# Mutating a nanobody against a DUF2442 domain-containing protein

The target was a DUF2442 domain-containing protein from unclassified Betaproteobacteria: MRKLTEFRADNDYSLWLRFDDGLEGSVFLGNLLEIGAFKLWRDRDQFRRVAIDPATMTLVWDGGIELDPAVLYRDLLERKAA

The starting nanobody, numbered sequentially along its chain, was: AVQLQASGGGFVQPGGSLRLSCAASGFTSSTFVSGWFRQAPGKEREFVSSIDDDDGSTNYADSVKGRFTISRDNSKNTVYLQMNSLRAEDTATYYCAKKDKAFRNIDYIYWGQGTQVTVSS

Here is the predicted structure of the unmutated complex.
């Protein structure tokens, strides 16, 4: 599985990702703002404060939100192939 | 805004068939598992069936195995539940839902409006 090398959460609620093979792209997460812990992201500074957990290699936010970038890699790869 | 719309419910006699549809809109990835749930009056909502939107893996509650078949059409962003050999105990409001596999420890988070299935002689 390719490793995440860079990431950035942007003000438009997109999450940009880049992997060690040069694949990059963005996913839109603004659809989640009405749902549970994701309501914290209504404060855009909360959304932008994303970090990587080196033990799990997941992206983490306050509120216990964890995202696995490996799951998104396949989605991004499919978009490039199209 | 993301939406799930369940449809295809109706009135049917025991032994009959119905096909439910769950149309999804506003979703921008294929990292989801789609599920069907049902709730009869006075009872808790229960799992019926699920399909992985990516690899097509399916699961069924024991009570519906062999009678119900879940399928998907990714080109229409729609999940189906074919319900055969219907029984009175299948009477319920049926809901479709999605969970996003990208998020750890997150249950089904998107829910559609229900569609009523009534099986009565």
């Amino acid at each position: 599985m390719r490793k995440l090398t860079e990431f950035r959460a942007d003000n438009d609620y997109s999450l940009w990702l880049r992997f060690d093979d040069g694949l990059e792209g963005s996913v839109f997460l603004g659809n989640l703002l009405e749902i549970g812990a994701f309501k914290l992201w209504r404060d855009r500074d909360q959304f932008r404060r994303v970090a990587i957990d080196p033990a799990t290699m997941t992206l983490v936010w306050d509120g216990g939100i964890e995202l696995d970038p490996a799951v998104l890699y396949r989605d991004l790869l499919e978009r490039k192939a199209a | 805004a993301v939406q799930l719309q369940a449809s295809g419910g109706g009135f049917v006699q025991p032994g009959g068939s119905l096909r439910l549809s769950c149309a999804a809109s506003g979703f921008t990835s294929s990292t989801f598992v789609s599920g069907w749930f049902r709730q009869a009056p006075g009872k808790e909502r229960e799992f019926v069936s699920s399909i992985d939107d990516d690899d097509g893996s399916t699961n069924y509650a024991d009570s519906v195995k062999g009678r119900f078949t879940i399928s998907r059409d990714n080109s229409k962003n729609t999940v189906y539940l074919q319900m055969n050999s219907l029984r009175a105990e299948d009477t319920a409001t049926y809901y479709c839902a999605k969970k996003d596999k990208a998020f750890r420890n997150i249950d089904y988070i998107y829910w559609g409006q229900g569609t009523q299935v009534t099986v009565s002689s």

The structures and binding changes described here were predicted by computation, not observed in experiments.

1. A102S, in the binder's CDR3, left predicted affinity essentially unchanged. Like alanine, serine formed a backbone-to-backbone hydrogen bond with target Asp68 and rested against target Val71 and Leu72. The added hydroxyl gained no new partner, and the starting nanobody remained the working design.

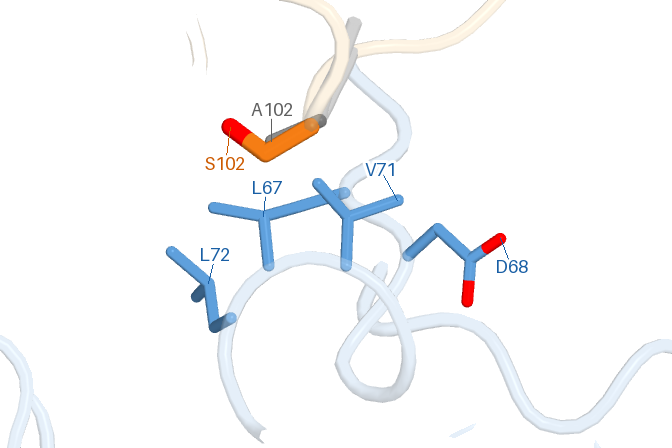
A102S is shown near target Leu67, Asp68, Val71 and Leu72, with the old side chain gray, the new one orange and the target's residues blue. The close-ups each come from a single predicted structure, whose polar contacts are dashed; the text counts only contacts that most of the models share.

2. T31F/F103Y weakened the modelled interaction. Binder Thr31, in CDR1, had lain against target Val71 and Asp75, while Phe103, in CDR3, had occupied a hydrophobic patch of target Leu29, Leu32, Phe38, Trp41, Ile65 and Leu67. Bulk at 31 or a hydroxyl in that patch may have been unfavorable, but the variant could not be placed reliably. It was dropped.

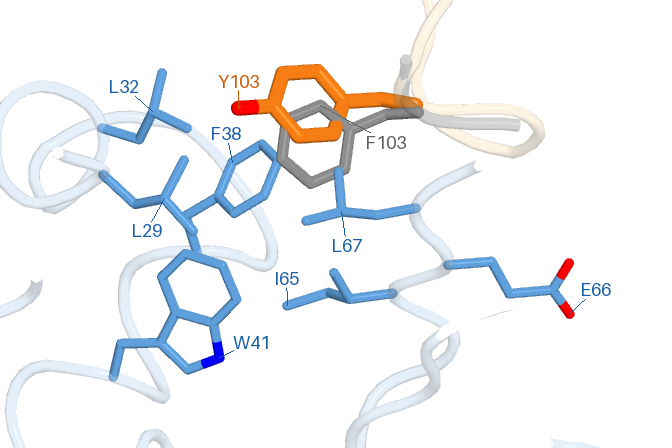
F103Y is shown with target Leu29, Leu32, Phe38, Trp41, Ile65 and Leu67.

3. Y110R, in CDR3, was predicted to diminish binding and was discarded. The tyrosine had only grazed target Asn31 and Leu32, and the variant's binding geometry was uncertain, so the contacts explained little.

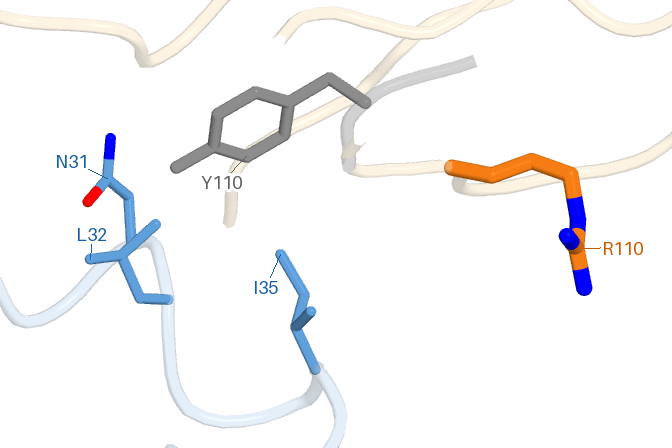
Y110R is shown beside target Asn31, Leu32 and Ile35.

4. With R104N, predicted affinity decreased. This CDR3 arginine had formed a salt bridge with target Asp68, leaned on Thr58 and Glu66, and shared a backbone hydrogen bond with Glu66. No dependable complex emerged, but a short, neutral asparagine presumably suited this acidic strand less well. Arginine stayed.

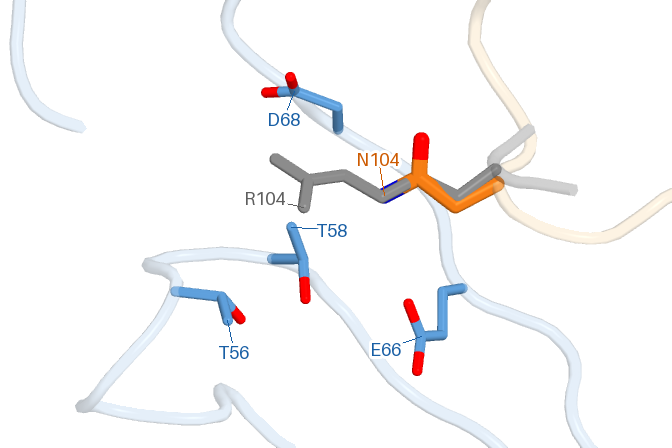
R104N is shown with target Thr56, Thr58, Glu66 and Asp68.

5. S29R, in CDR1, greatly increased predicted affinity. Serine had scarcely reached target Asp75, whereas arginine lay against Val27, Leu72 and Asp75. Its long side chain probably covered nonpolar surface while bringing positive charge toward the aspartate. This variant became the working design.

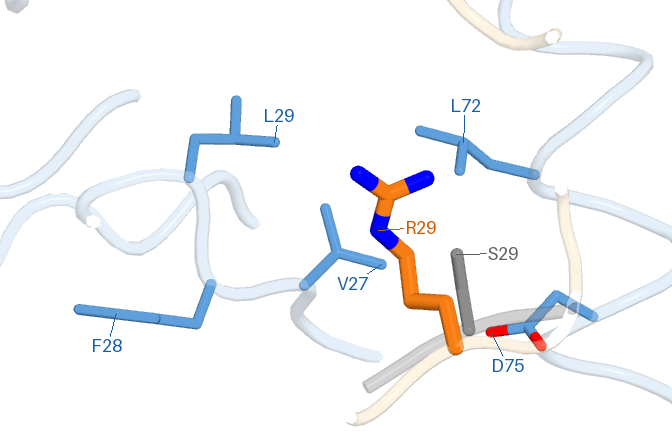
S29R is shown with target Val27, Leu72 and Asp75.

6. R29D/T31V made the modelled interaction much weaker and was rejected. Binder Asp29 lost the arginine's packing and put a negative charge near target Asp75. Valine at 31 only brushed target Val71, Leu72 and Asp75, where threonine had sat against Val71 and Asp75. Charge repulsion was a plausible cause, although the two mutations were not separated.

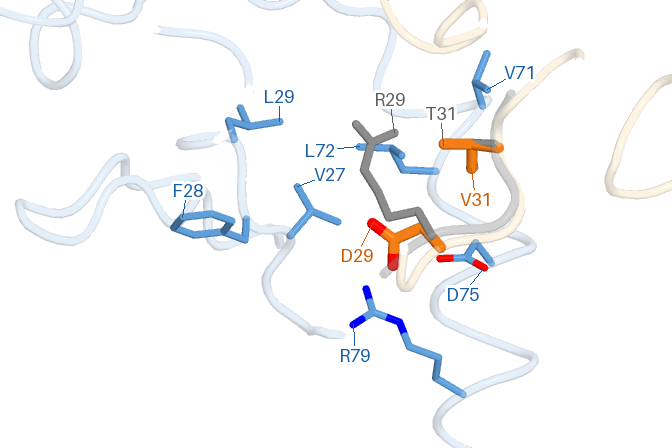
R29D/T31V is shown with target Val27, Val71, Leu72 and Asp75.

7. Y110L decreased predicted affinity. In the working design, the tyrosine now rested on target Leu32 and Ile35, but leucine made only glancing contact with Ile35. CDR1 contacts also shifted, with both gains and losses. The aromatic ring seemed to cover this helical surface better and was retained.

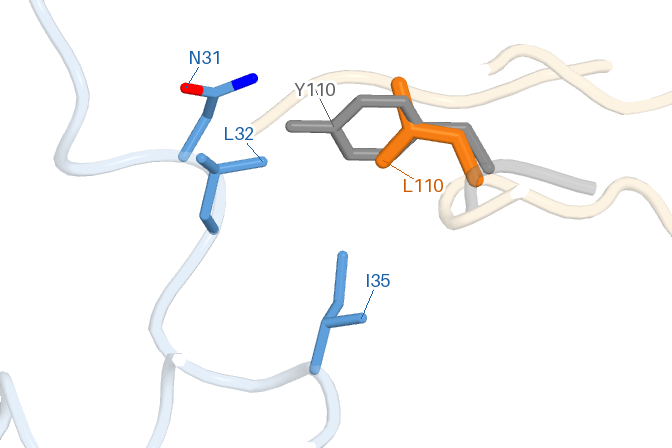
Y110L is shown beside target Asn31, Leu32 and Ile35.

8. S30K/A102V had little effect on predicted binding. Binder Lys30 lost the backbone hydrogen bond that serine had made to target Asp75. Binder Val102 kept alanine's contacts and added target Leu67, while neighboring Phe103 lost contact with target Leu29. Gains and losses may have cancelled, and neither mutation was kept.

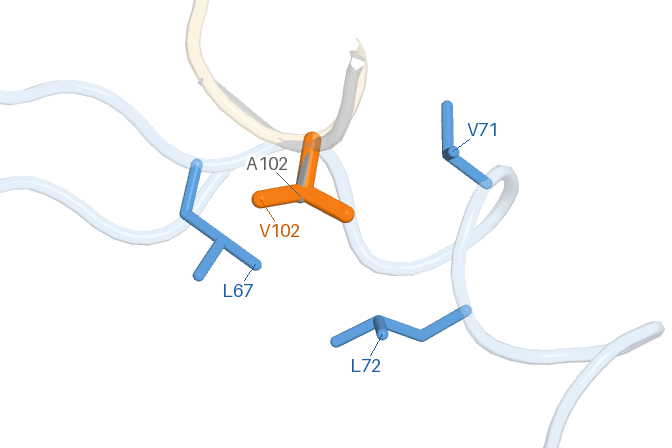
A102V is shown with target Leu67, Val71 and Leu72.

9. After A102I, the modelled interaction was about as strong as before. Isoleucine likewise reached target Leu67 and preserved the backbone bond to Asp68, while binder Phe103 again lost target Leu29. Extra hydrophobic bulk apparently brought no net benefit here, so alanine remained.

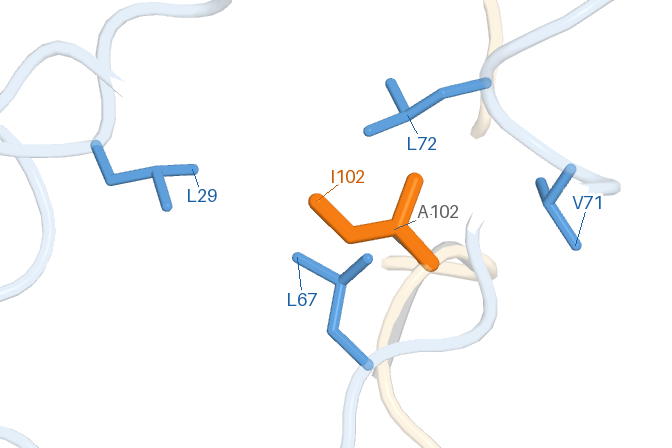
A102I is shown with target Leu29, Leu67, Val71 and Leu72.

10. D54T/F103V was predicted to boost binding, and both mutations entered the working design. In CDR2, Thr54 removed a negative charge near target Glu78 and made a backbone hydrogen bond to target Arg74. Binder Val103 retained only Phe38 from the target's hydrophobic patch. Elsewhere, binder Arg29 lost target Val27 but gained a salt bridge with Asp75, and binder Thr31 added contact with Arg74 and a backbone hydrogen bond to Asp75. Relief of repulsion may have outweighed the lost packing, or the smaller valine may have let CDR1 settle differently; neither mutation was tested alone.

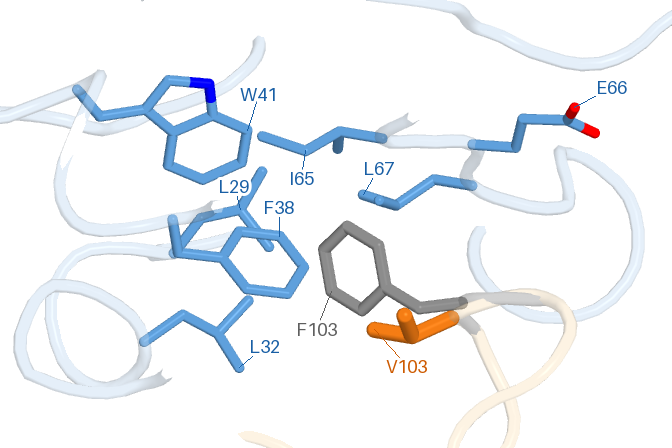
F103V is shown with target Leu29, Leu32, Phe38, Trp41, Ile65 and Leu67.

11. With I109D, in CDR3, the modelled interaction got weaker. Aspartate still lay against target Ile35, but a carboxylate probably paid a cost for shedding water beside that nonpolar side chain. Binder Lys101 also lost contact with target Val71, although Arg29 and Val103 gained packing. Isoleucine was kept.

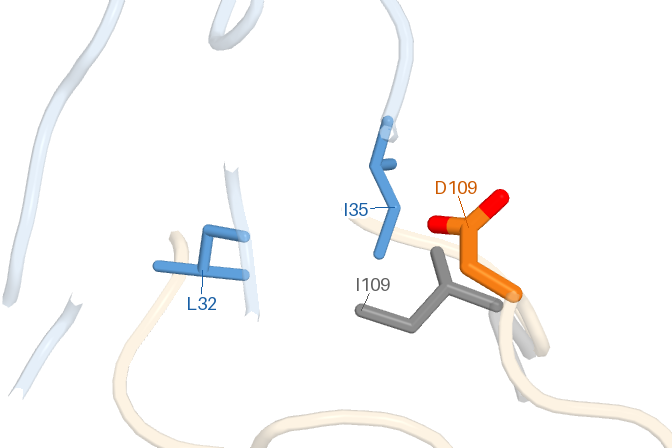
I109D is shown beside target Leu32 and Ile35.

12. D100L sharply decreased predicted affinity and was discarded. This CDR3 aspartate had only skimmed target Leu32, and the variant had no reliable placement. The contacts did not explain so large a loss.

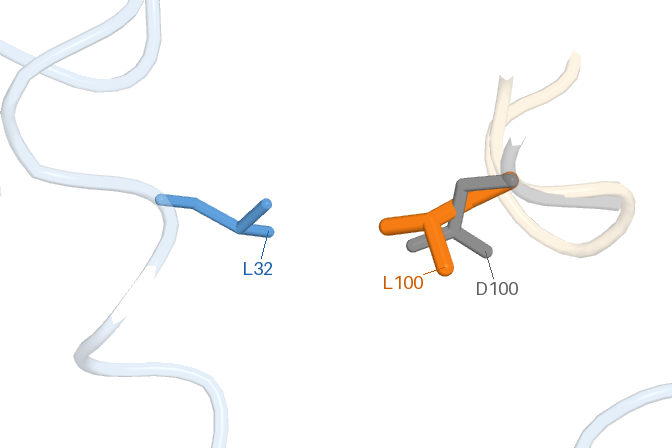
D100L is shown near target Leu32.

13. A102W/R104A was predicted to diminish binding greatly. Binder Ala102 and Arg104 had paired their backbones with target Asp68 and Glu66, respectively. Tryptophan may have crowded that pairing, and alanine at 104 removed a positive charge beside the acidic strand. The geometry was uncertain and neither mutation could be singled out, so the explanation remained tentative. Both were dropped.

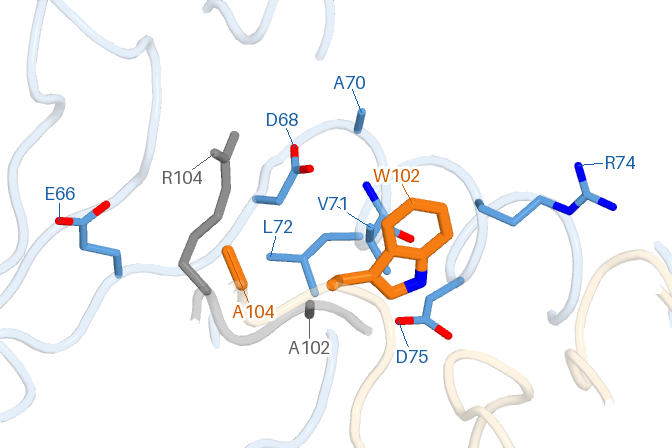
A102W/R104A is shown laid onto the earlier design's pose, with target Glu66, Asp68, Val71 and Leu72.

14. F27M, in CDR1, strengthened the modelled interaction and joined the working design. Neither phenylalanine nor methionine touched the target consistently. However, binder Gly26 gained a backbone hydrogen bond to target Asn31, and binder Thr28 came to rest on target Phe28. The effect was probably indirect, arising from a change in how the loop sat.

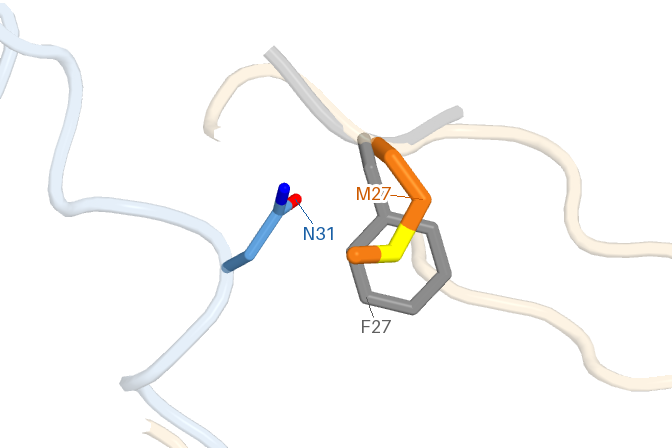
F27M is shown with target Asn31.

15. R29S, a return to the starting residue, caused a large decrease in predicted affinity. Arginine had packed against target Asp75 and formed a salt bridge with it, whereas the serine variant gave no trustworthy complex. This mirrored the earlier S29R result and suggested that reach and positive charge still mattered. Arginine stayed.

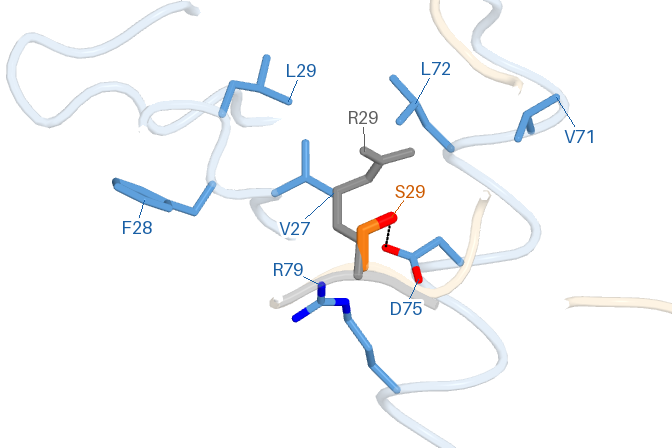
R29S is shown with target Val27, Leu72, Asp75 and Arg79.

16. D100Y/Y110N left the modelled interaction far weaker and was rejected. Binder Tyr110 had hydrogen-bonded to the backbone of target Asn31 and lain against Ile35, while binder Asp100 had made only marginal contact with Leu32. The variant could not be positioned with confidence, and either mutation could have contributed.

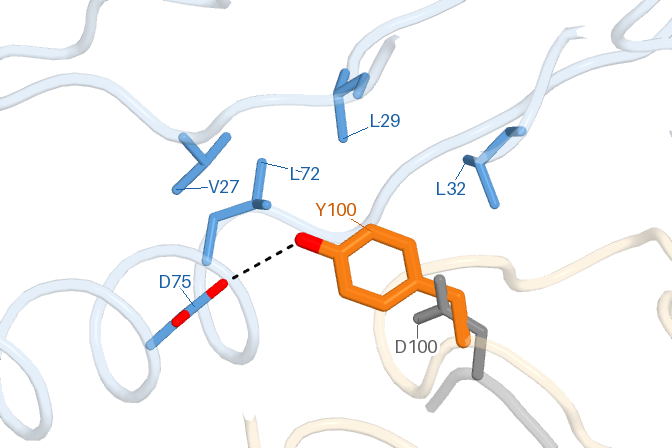
D100Y is shown with target Val27, Leu29, Leu32, Leu72 and Asp75.

17. With D100G, predicted affinity decreased steeply, and the working design was unchanged. The variant's placement was unresolved, and aspartate's faint contact with target Leu32 again offered no explanation. Since glycine and leucine both fared poorly, excess bulk alone was an unlikely cause. Aspartate may instead have supported the shape of CDR3.

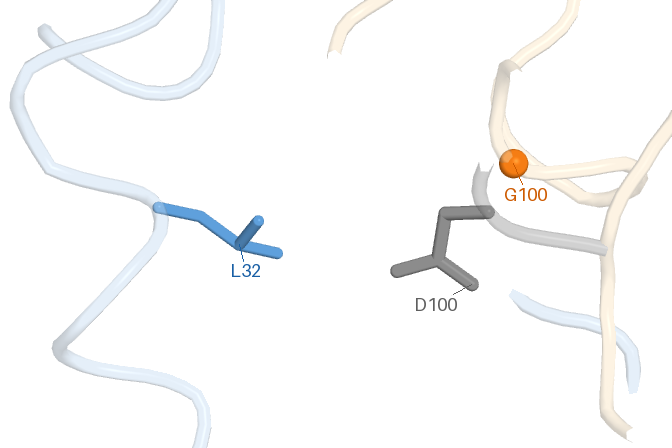
D100G is shown near target Leu32.

The best design carried F27M/S29R/D54T/F103V, with a confidently modelled interface and far higher predicted affinity than the starting nanobody: AVQLQASGGGFVQPGGSLRLSCAASGMTRSTFVSGWFRQAPGKEREFVSSIDDTDGSTNYADSVKGRFTISRDNSKNTVYLQMNSLRAEDTATYYCAKKDKAVRNIDYIYWGQGTQVTVSS

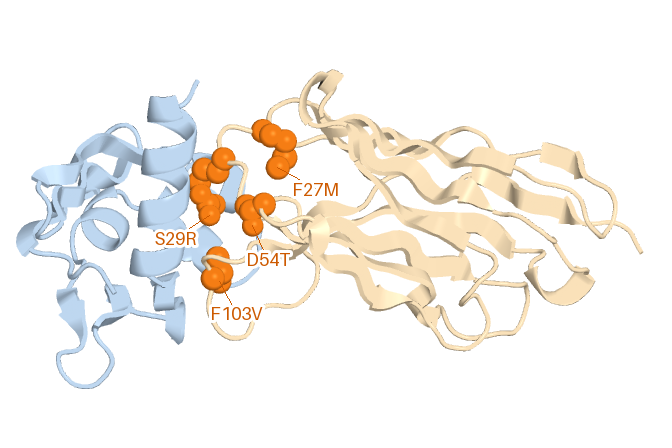
The whole final complex is shown with the target pale blue, the binder pale orange and the side chains that differ from the start as orange spheres.

The predictions favored a binder that met the target's acidic residues with positive charge and hydrogen bonds, and its nonpolar surface with hydrophobic side chains. In CDR1, this meant a long, positive Arg29 at target Asp75, supported by hydrogen bonds from Ser30 and Thr31, with methionine preferred over phenylalanine at 27.

In CDR3, the backbones of residues 102 and 104 paired with the target strand, and Arg104 supplied a salt bridge to target Asp68. Position 102 accepted alanine, serine or isoleucine about equally, as well as valine alongside S30K. Valine sufficed at 103, against target Phe38 and Leu67, at least together with a neutral Thr54. Nonpolar Ile109 and aromatic Tyr110 were favored over target Ile35.

The predictions argued against negative charge at binder positions 109, probably 29 and possibly 54, and against shortening either arginine. They also disfavored replacing Tyr110 or Asp100, even though the aspartate hardly met the target.